Designing a nanobody against shikimate kinase

This site on shikimate kinase from Sulfurihydrogenibium sp. mixes charged side chains with exposed hydrophobic ones and a glycine-rich stretch of backbone. A binder has to cover the greasy patches while offering partners to the polar groups it shields from water.

Target sequence: MKNIYLVGFMGSGKSTVGKILAEKLNMKFVDIDKLIEEKEGMKIKDIFEQKGESYFRELERKQIEAIVNQEGLVVSTGGGLGANLNNMNLMKKNGDVVWLDVSLNTVLDRLKNDQDRPLLKQPIEKIKQLFEERKNVYRLANIRINADKKTPSQIVEEILTKIKRR

Starting nanobody: QWQLVESGGGLVQAGGSLRLSCTASGFDFDYDVMAWYRQTAGNEREWVAFIFASGTTDYAKSVKGRFTISRDNAKNTVYLQMNSLKPEDTAVYYCATLVELGDRYGLHMYWGQGTPVTVSS

The predicted pose of the binder on its target:
């Protein structure tokens, strides 16, 4: 079975949806951020502080390159990873890329009590611009799912339907 | 192993020009939003210009048409060309980068130490 990659802005439900999708397909679930942390023995926050963002992005690139040579994976990607055109192109060569499209309001509502993701500390206008800029790459995904006001199970069923048509 | 280092500030007469530079070592412009902010005494930092990973730019209304943000990815350097300077442009100018540290840790703003700009009348 080809890989399935989930992309979308932070707070779009990629890991939750990805786990359920992997179970239903009897496929392995991979969260790239967690895989990097496990292999480095460090949290991403600490990787950045001690080694810099360029080092972290190289780790991401190496993981994507390794993953695209595999099969049978449901892959949850970070918001920045899936918004990079080169990464999008790599993922599309080997599998189906699914964009979990949520409104900015839904993202902000899901994250307002999350102390580890202090998105609300930034000027809202710049968050809106970042959101729109990233959608320019996310929309290149093979499949778009409108994920607003849907349960993870409903989203998974829509993904399954659209993947079968491919 | 990261740094944001501004340079190019100084004293200039109204109507004049300055070019600010920011070297952003350890950051990746393919992922980051780079920005210039400024701060006058007693006020919060205000945004001046943004340049997104795509190369798209945006400007505060007070500087649009006079300031230009640009970057050189090979040098990891961001520029702010400031033309037709006014006394009200007097501020400390900060280079900043908006970085996403994976989904779990969200968006973080990283700041340089600032470079002072004084525009005399």
């Amino acid at each position: 079975m080809k890989n399935i990659y989930l992309v979308g802005f932070m707070g779009s439900g990629k890991s939750t949806v990805g786990k359920i999708l992997a179970e239903k397909l009897n496929m392995k679930f991979v969260d790239i951020d967690k895989l990097i942390e496990e292999k480095e023995g460090m949290k991403i926050k600490d990787i950045f502080e001690q080694k810099g963002e360029s080092y972290f992005r190289e780790l991401e690139r190496k993981q994507i390159e390794a993953i695209v040579n595999q099969e049978g994976l449901v892959v949850s990607t970070g918001g920045g990873l899936g918004a990079n055109l080169n990464n999008m192109n790599l993922m599309k060569k080997n599998g189906d890329v699914v964009w979990l499209d949520v409104s900015l309001n839904t993202v902000l509502d899901r994250l307002k009590n999350d102390q580890d993701r202090p998105l609300l500390k930034q000027p809202i206008e710049k968050i809106k611009q970042l959101f729109e800029e990233r959608k320019n790459v996310y929309r290149l995904a093979n499949i778009r799912i409108n994920a607003d006001k849907k349960t993870p199970s409903q989203i998974v069923e829509e993904i399954l339907t659209k993947i079968k048509r491919r | 192993q990261w740094q944001l280092v501004e340079s190019g500030g100084g004293l200039v007469q109204a109507g004049g020009s300055l070019r600010l530079s920011c070297t952003a070592s350890g950051f990746d412009f393919d992922y980051d939003v780079m920005a210039w902010y400024r701060q006058t005494a007693g006020n919060e930092r205000e945004w001046v210009a943004f340049i997104f990973a795509s190369g798209t730019t945006d400007y505060a209304k007070s500087v649009k048409g006079r300031f230009t943000i640009s970057r050189d990815n090979a040098k990891n350097t961001v520029y702010l060309q400031m033309n037709s300077l006014k006394p009200e442009d007097t501020a400390v100018y900060y280079c900043a980068t908006l970085v996403e540290l994976g989904d779990r840790y969200g968006l973080h703003m990283y700041w340089g130490q600032g470079t002072p700009v004084t525009v005399s009348s």

All structures here are modeled, and every statement about binding is a prediction drawn from those models, not a measurement. Residues are numbered sequentially along each chain, without an antibody numbering scheme.

At the start, the nanobody's CDR1 lies against target Phe48, Glu53 and Arg57, and CDR2 meets the target helix bearing Lys126, Gln129, Leu130 and Glu133. CDR3 reaches target Met10, Lys14 and Gly79. Each variant is made from the best design so far, called the template, and compared with it.

1. What happens when binder Asp58 and Asp103 both change to Asn? Predicted affinity is about the same, and the template stays. In CDR2, position 58 gives up a salt bridge with target Lys126 and a hydrogen bond to Gln129. In CDR3, position 103 trades its salt bridge with target Lys14 for a hydrogen bond and adds bonds to target Thr77 and Arg117, which may offset the lost charge pairs.

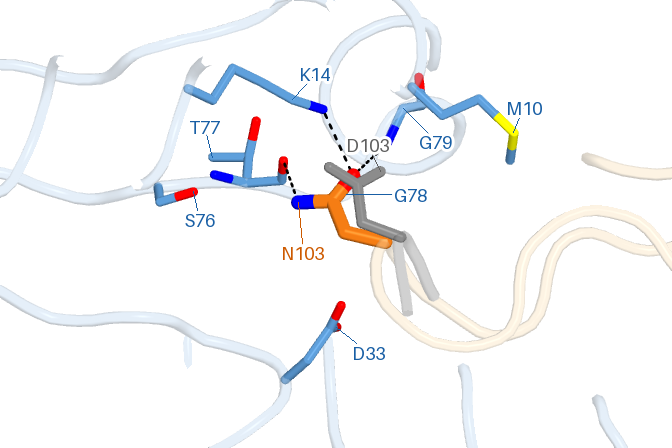
Binder Asp103 to Asn, with the old side chain gray, the new one orange, and target residues including Met10, Lys14 and Gly79 blue. These views use one predicted model apiece and draw its polar contacts as dashes; some don't hold up in repeat predictions, and the text doesn't count them.

2. How does the binder fare with Phe50 to Trp in CDR2? It scores above the template and takes its place. Both rings rest against target Lys126. The larger indole may cover more of the lysine's hydrocarbon stem, although the unchanged contact partner leaves the reason uncertain.

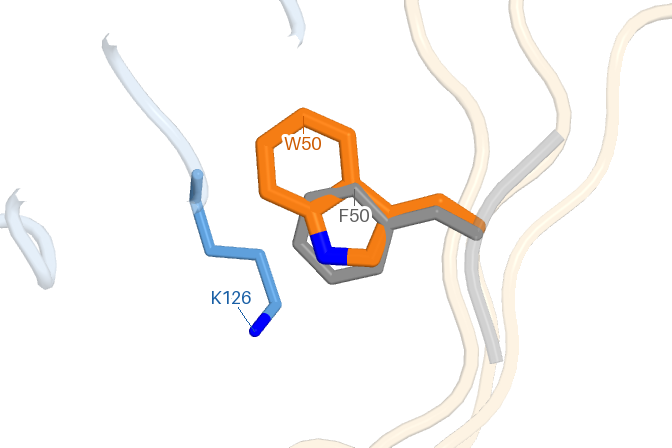
Binder Phe50 to Trp beside target Lys126.

3. What follows from Phe52 to Arg together with Ser54 to Leu in CDR2? This variant is expected to be a much weaker binder and is set aside. In the template, Phe52 lies against target Gln129, Leu130 and Glu133, while Ser54 hydrogen-bonds to that glutamate. The variant cannot be placed reliably on the target, so the loss of ring packing or of the hydroxyl is only a plausible cause.

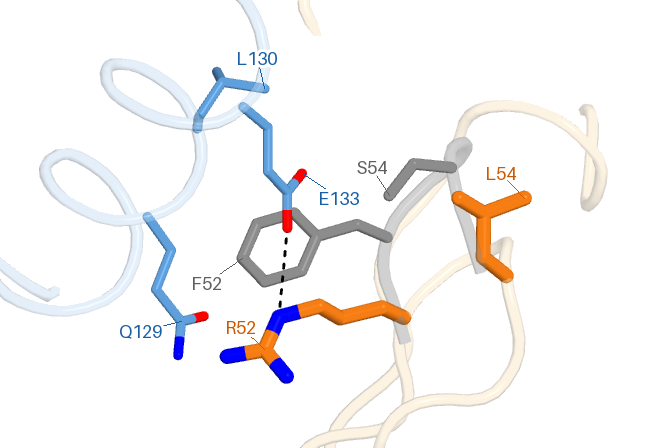
Binder Phe52 to Arg and Ser54 to Leu near target Gln129, Leu130 and Glu133.

4. Does binder Asp58 to Asn, paired with Gly102 to Ser, change the prediction? Predicted affinity is higher, and both mutations enter the template. Asn58 loses the aspartate's hydrogen bond to target Gln129. Ser102 grazes target Ile44 as well as Asp33, while binder Asp103 loses its backbone bond to Asp33. These contacts do not explain the gain. Serine might restrain the CDR3 loop, but neither mutation is tested alone.

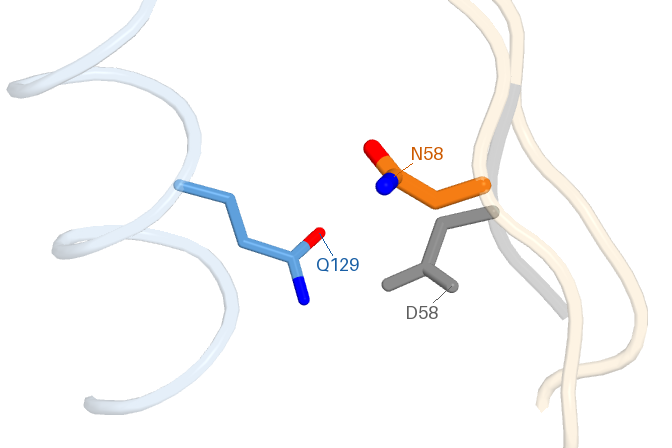
Binder Asp58 to Asn beside target Gln129.

5. What is the effect of Trp50 to Phe with Asn58 to His in CDR2? The pair is predicted to be harmful, so the template stands. In this template Trp50 touches target Lys126 and Gln129 and hydrogen-bonds to the latter. Phe keeps the packing but has no donor, and position 58 only brushes Gln129 either way. Losing the indole is the likelier cause, in agreement with variant 2.

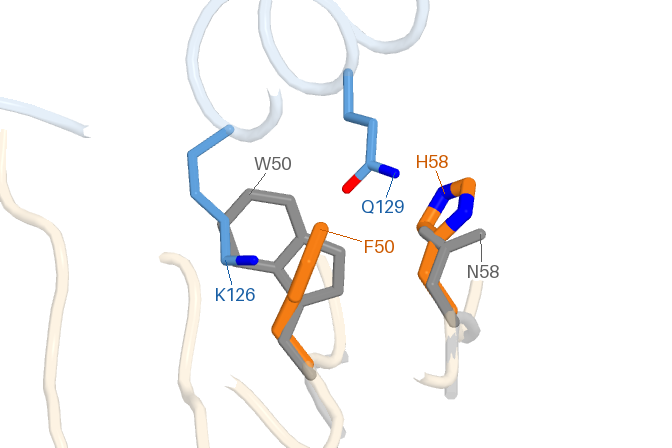
Binder Trp50 to Phe and Asn58 to His near target Lys126 and Gln129.

6. How does binder Ser54 to Arg compare? It scores level with the template and is not carried forward. A hydrogen bond to target Glu133 becomes a salt bridge, and the longer chain reaches target Asn136. The cost of ordering and desolvating arginine may cancel the benefit, as may a new approach between binder Arg104 and target Lys43, both positive.

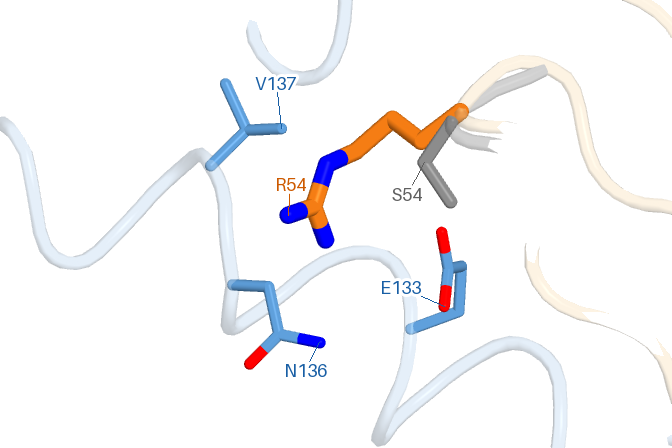
Binder Ser54 to Arg near target Glu133, Asn136 and Val137.

7. What do Tyr105 to Phe and His108 to Lys do in CDR3? The variant is expected to be a stronger binder and becomes the template. Phe105 keeps the contact with target Lys45 and adds Phe48, while Lys108 settles against target Pro118, which histidine only skimmed. Binder Tyr37 also gains a hydrogen bond to target Gln122. Better nonpolar packing is a reasonable explanation, though this comparison cannot divide the credit.

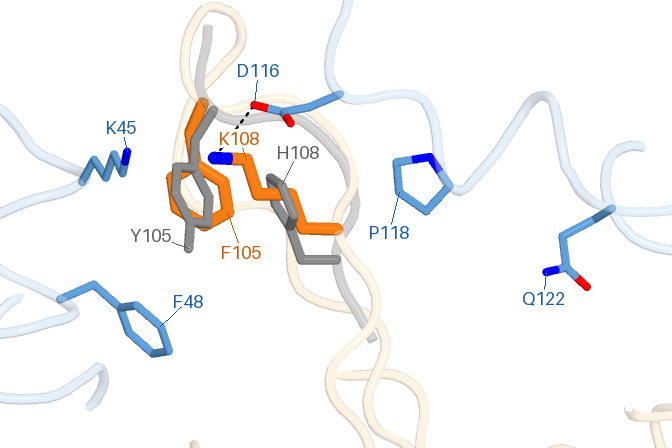
Binder Tyr105 to Phe and His108 to Lys near target Lys45, Phe48 and Pro118.

8. What if binder Phe105 to Tyr is made alone, with Lys108 kept? Predicted affinity is lower, and Phe105 stays. Tyrosine lies against target Ile44 and Lys45 but leaves Phe48, which also loses its contacts with binder Trp2 and Phe27. New CDR1 backbone bonds to target Ser54 apparently do not compensate. This isolates a preference for Phe at 105, probably because the ring without a hydroxyl better suits the aromatic cluster around target Phe48.

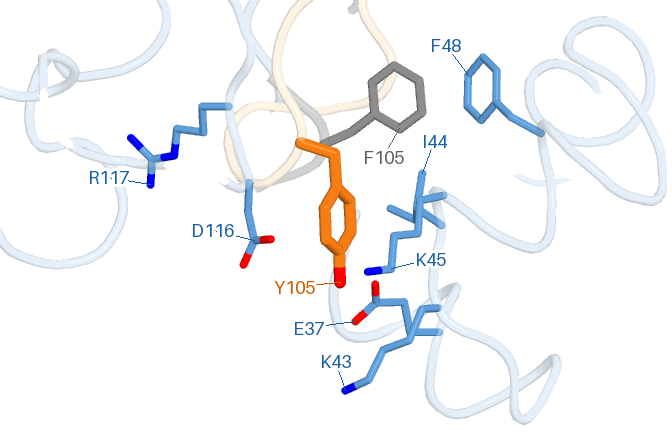
Binder Phe105 to Tyr near target Ile44, Lys45 and Phe48.

9. How does CDR2 respond to Phe52 to Asn and Ser54 to Asn? By the model, the variant is far less likely to bind, and it is dropped. No dependable complex emerges to show new contacts. Asparagine could in principle replace serine's hydrogen bond to target Glu133, but a small amide seems a poor substitute for a ring spanning target Gln129, Leu130 and Glu133.

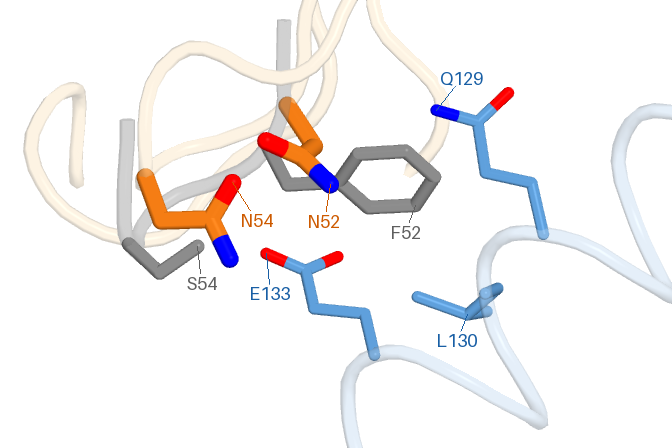
Binder Phe52 to Asn and Ser54 to Asn beside target Gln129, Leu130 and Glu133.

10. What about binder Phe52 to Tyr combined with Leu98 to Ala? It scores far below the template, which is retained. The binding geometry becomes uncertain. The added hydroxyl may fit badly where Phe52 meets the target helix. Alternatively, Leu98 may support the shape of CDR3, even though it has only glancing contact with target Leu130.

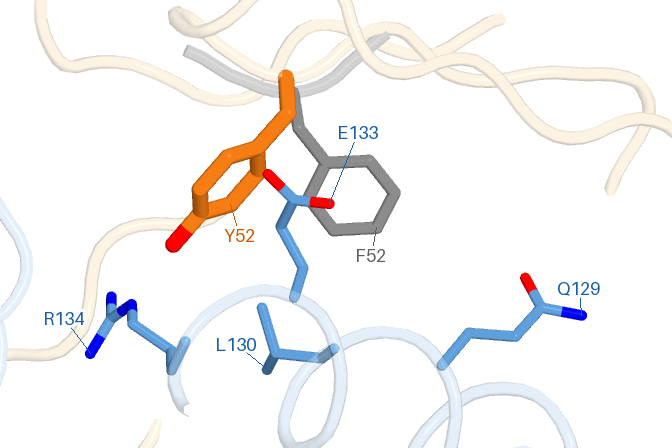
Binder Phe52 to Tyr, laid onto the template's pose, near target Gln129, Leu130, Glu133 and Arg134.

11. Where do binder Phe52 to Asn and Asp103 to Ser lead? Predicted affinity is much lower, and neither is kept. Besides removing the CDR2 ring, the pair takes away an aspartate that touches target Met10, pairs with Lys14 and hydrogen-bonds to the backbone of Gly79. Serine is shorter and uncharged, so both losses could matter, but there is no trustworthy structure to check.

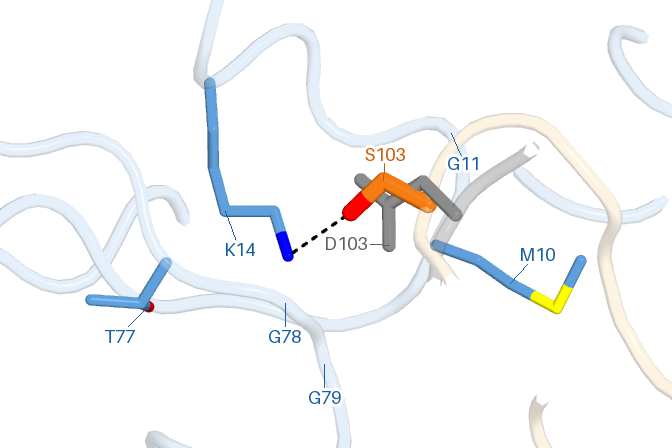
Binder Asp103 to Ser near target Met10, Lys14 and Gly79.

12. How do Met109 to Ser and Tyr110 to Trp in CDR3 perform? They are predicted to be very harmful, leaving the template unchanged. Met109 lightly touches target Gln122 and Tyr110 rests on target Phe48, whereas their replacements cannot be positioned with confidence. Tryptophan might crowd the aromatic cluster, or methionine might be needed to brace the loop.

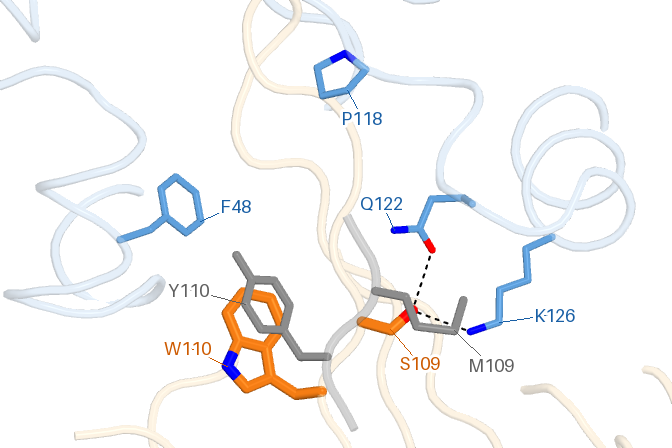
Binder Met109 to Ser and Tyr110 to Trp near target Phe48, Pro118 and Gln122.

13. What results from binder Phe27 to Asn with Phe52 to Thr? A far weaker binder is expected, and the template holds. The mutations remove two separate rings, one on target Phe48 and one on the target helix around Leu130, and the model finds no convincing arrangement. Small polar side chains probably cannot supply that packing, though either mutation could dominate.

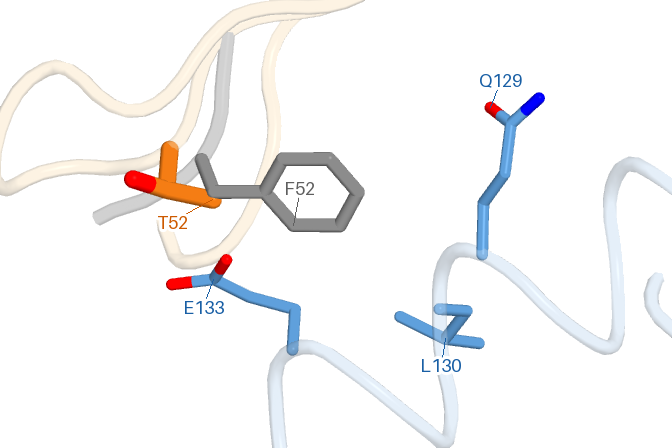
Binder Phe52 to Thr, superimposed on the template's pose, near target Gln129, Leu130 and Glu133.

14. How does the binder do with Gly26 to Arg and Thr56 to His? It scores far below the template and is discarded. Gly26 makes a backbone-to-backbone hydrogen bond with target Glu53, while Thr56 scarcely reaches target Glu133. A large side chain at 26 may disturb a conformation that glycine allows. Without a reliable complex, histidine cannot be ruled out as the cause.

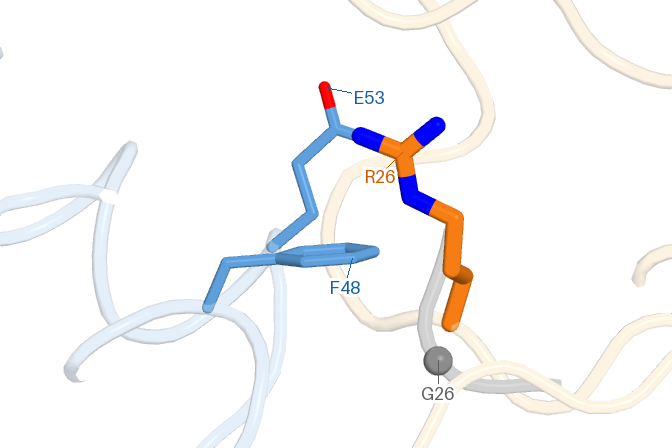
Binder Gly26 to Arg, laid onto the template's pose, near target Phe48 and Glu53.

15. What does Tyr31 to Leu do in CDR1? The model makes binding much less likely, so Tyr31 remains. Its ring lies against target Arg57 and Asn84, and it hydrogen-bonds to target Asn87. Leucine has neither a flat face nor a hydroxyl and yields no well-defined complex. The loss traces to this one position, although which feature matters more is unresolved.

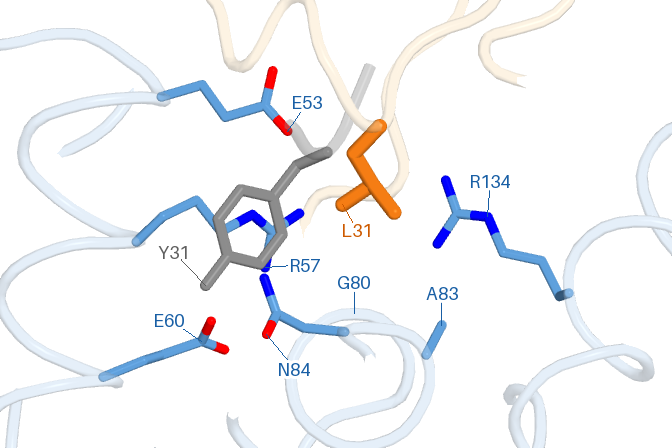
Binder Tyr31 to Leu near target Glu53, Arg57 and Asn84.

The best design is variant 7, carrying Phe50 to Trp, Asp58 to Asn, Gly102 to Ser, Tyr105 to Phe and His108 to Lys. Its predicted affinity is far higher than that of the start, and its interface is modeled with confidence.

Final sequence: QWQLVESGGGLVQAGGSLRLSCTASGFDFDYDVMAWYRQTAGNEREWVAWIFASGTTNYAKSVKGRFTISRDNAKNTVYLQMNSLKPEDTAVYYCATLVELSDRFGLKMYWGQGTPVTVSS

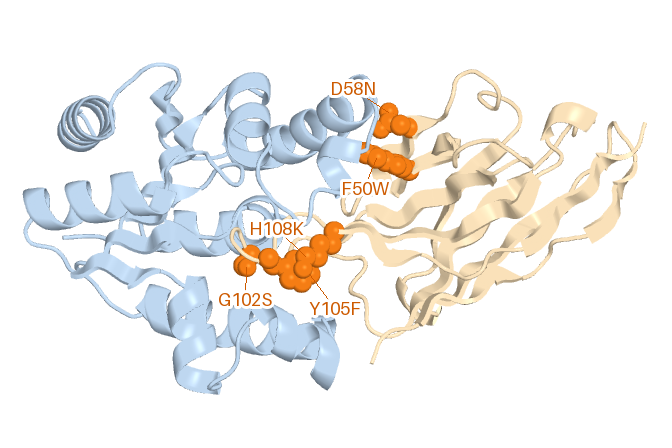
The final complex, with the target pale blue, the binder pale orange and side chains that differ from the start as orange spheres.

For this target, the predictions favor aromatic packing around a few charge pairs. The clearest preferences, each isolated by a single mutation, are binder Trp50 against target Lys126, binder Phe105 against target Phe48, and binder Tyr31 against target Arg57 and Asn84. Binder Trp2, Phe27 and Tyr110 complete the cluster around target Phe48. Binder Phe52 also looks worth keeping, since every variant that replaces it scores far lower, though always with a second mutation.

In the modeled complex, acidic binder residues Glu100 and Asp103 pair with target Arg134 and Lys14, respectively, while binder Leu101 and Leu107 cover hydrophobic surface. Asn appears tolerated at 103 alongside Asn58, and binder position 54 accepts either Ser or Arg as a partner for target Glu133. Binder Asn58, Ser102 and Lys108 are supported only as members of pairs.

The predictions argue against swapping interface rings for nonaromatic side chains, restoring the hydroxyl at 105, or assuming that an extra salt bridge will help. On the weaker evidence of paired mutations, they also discourage added bulk at binder Gly26 and Tyr110.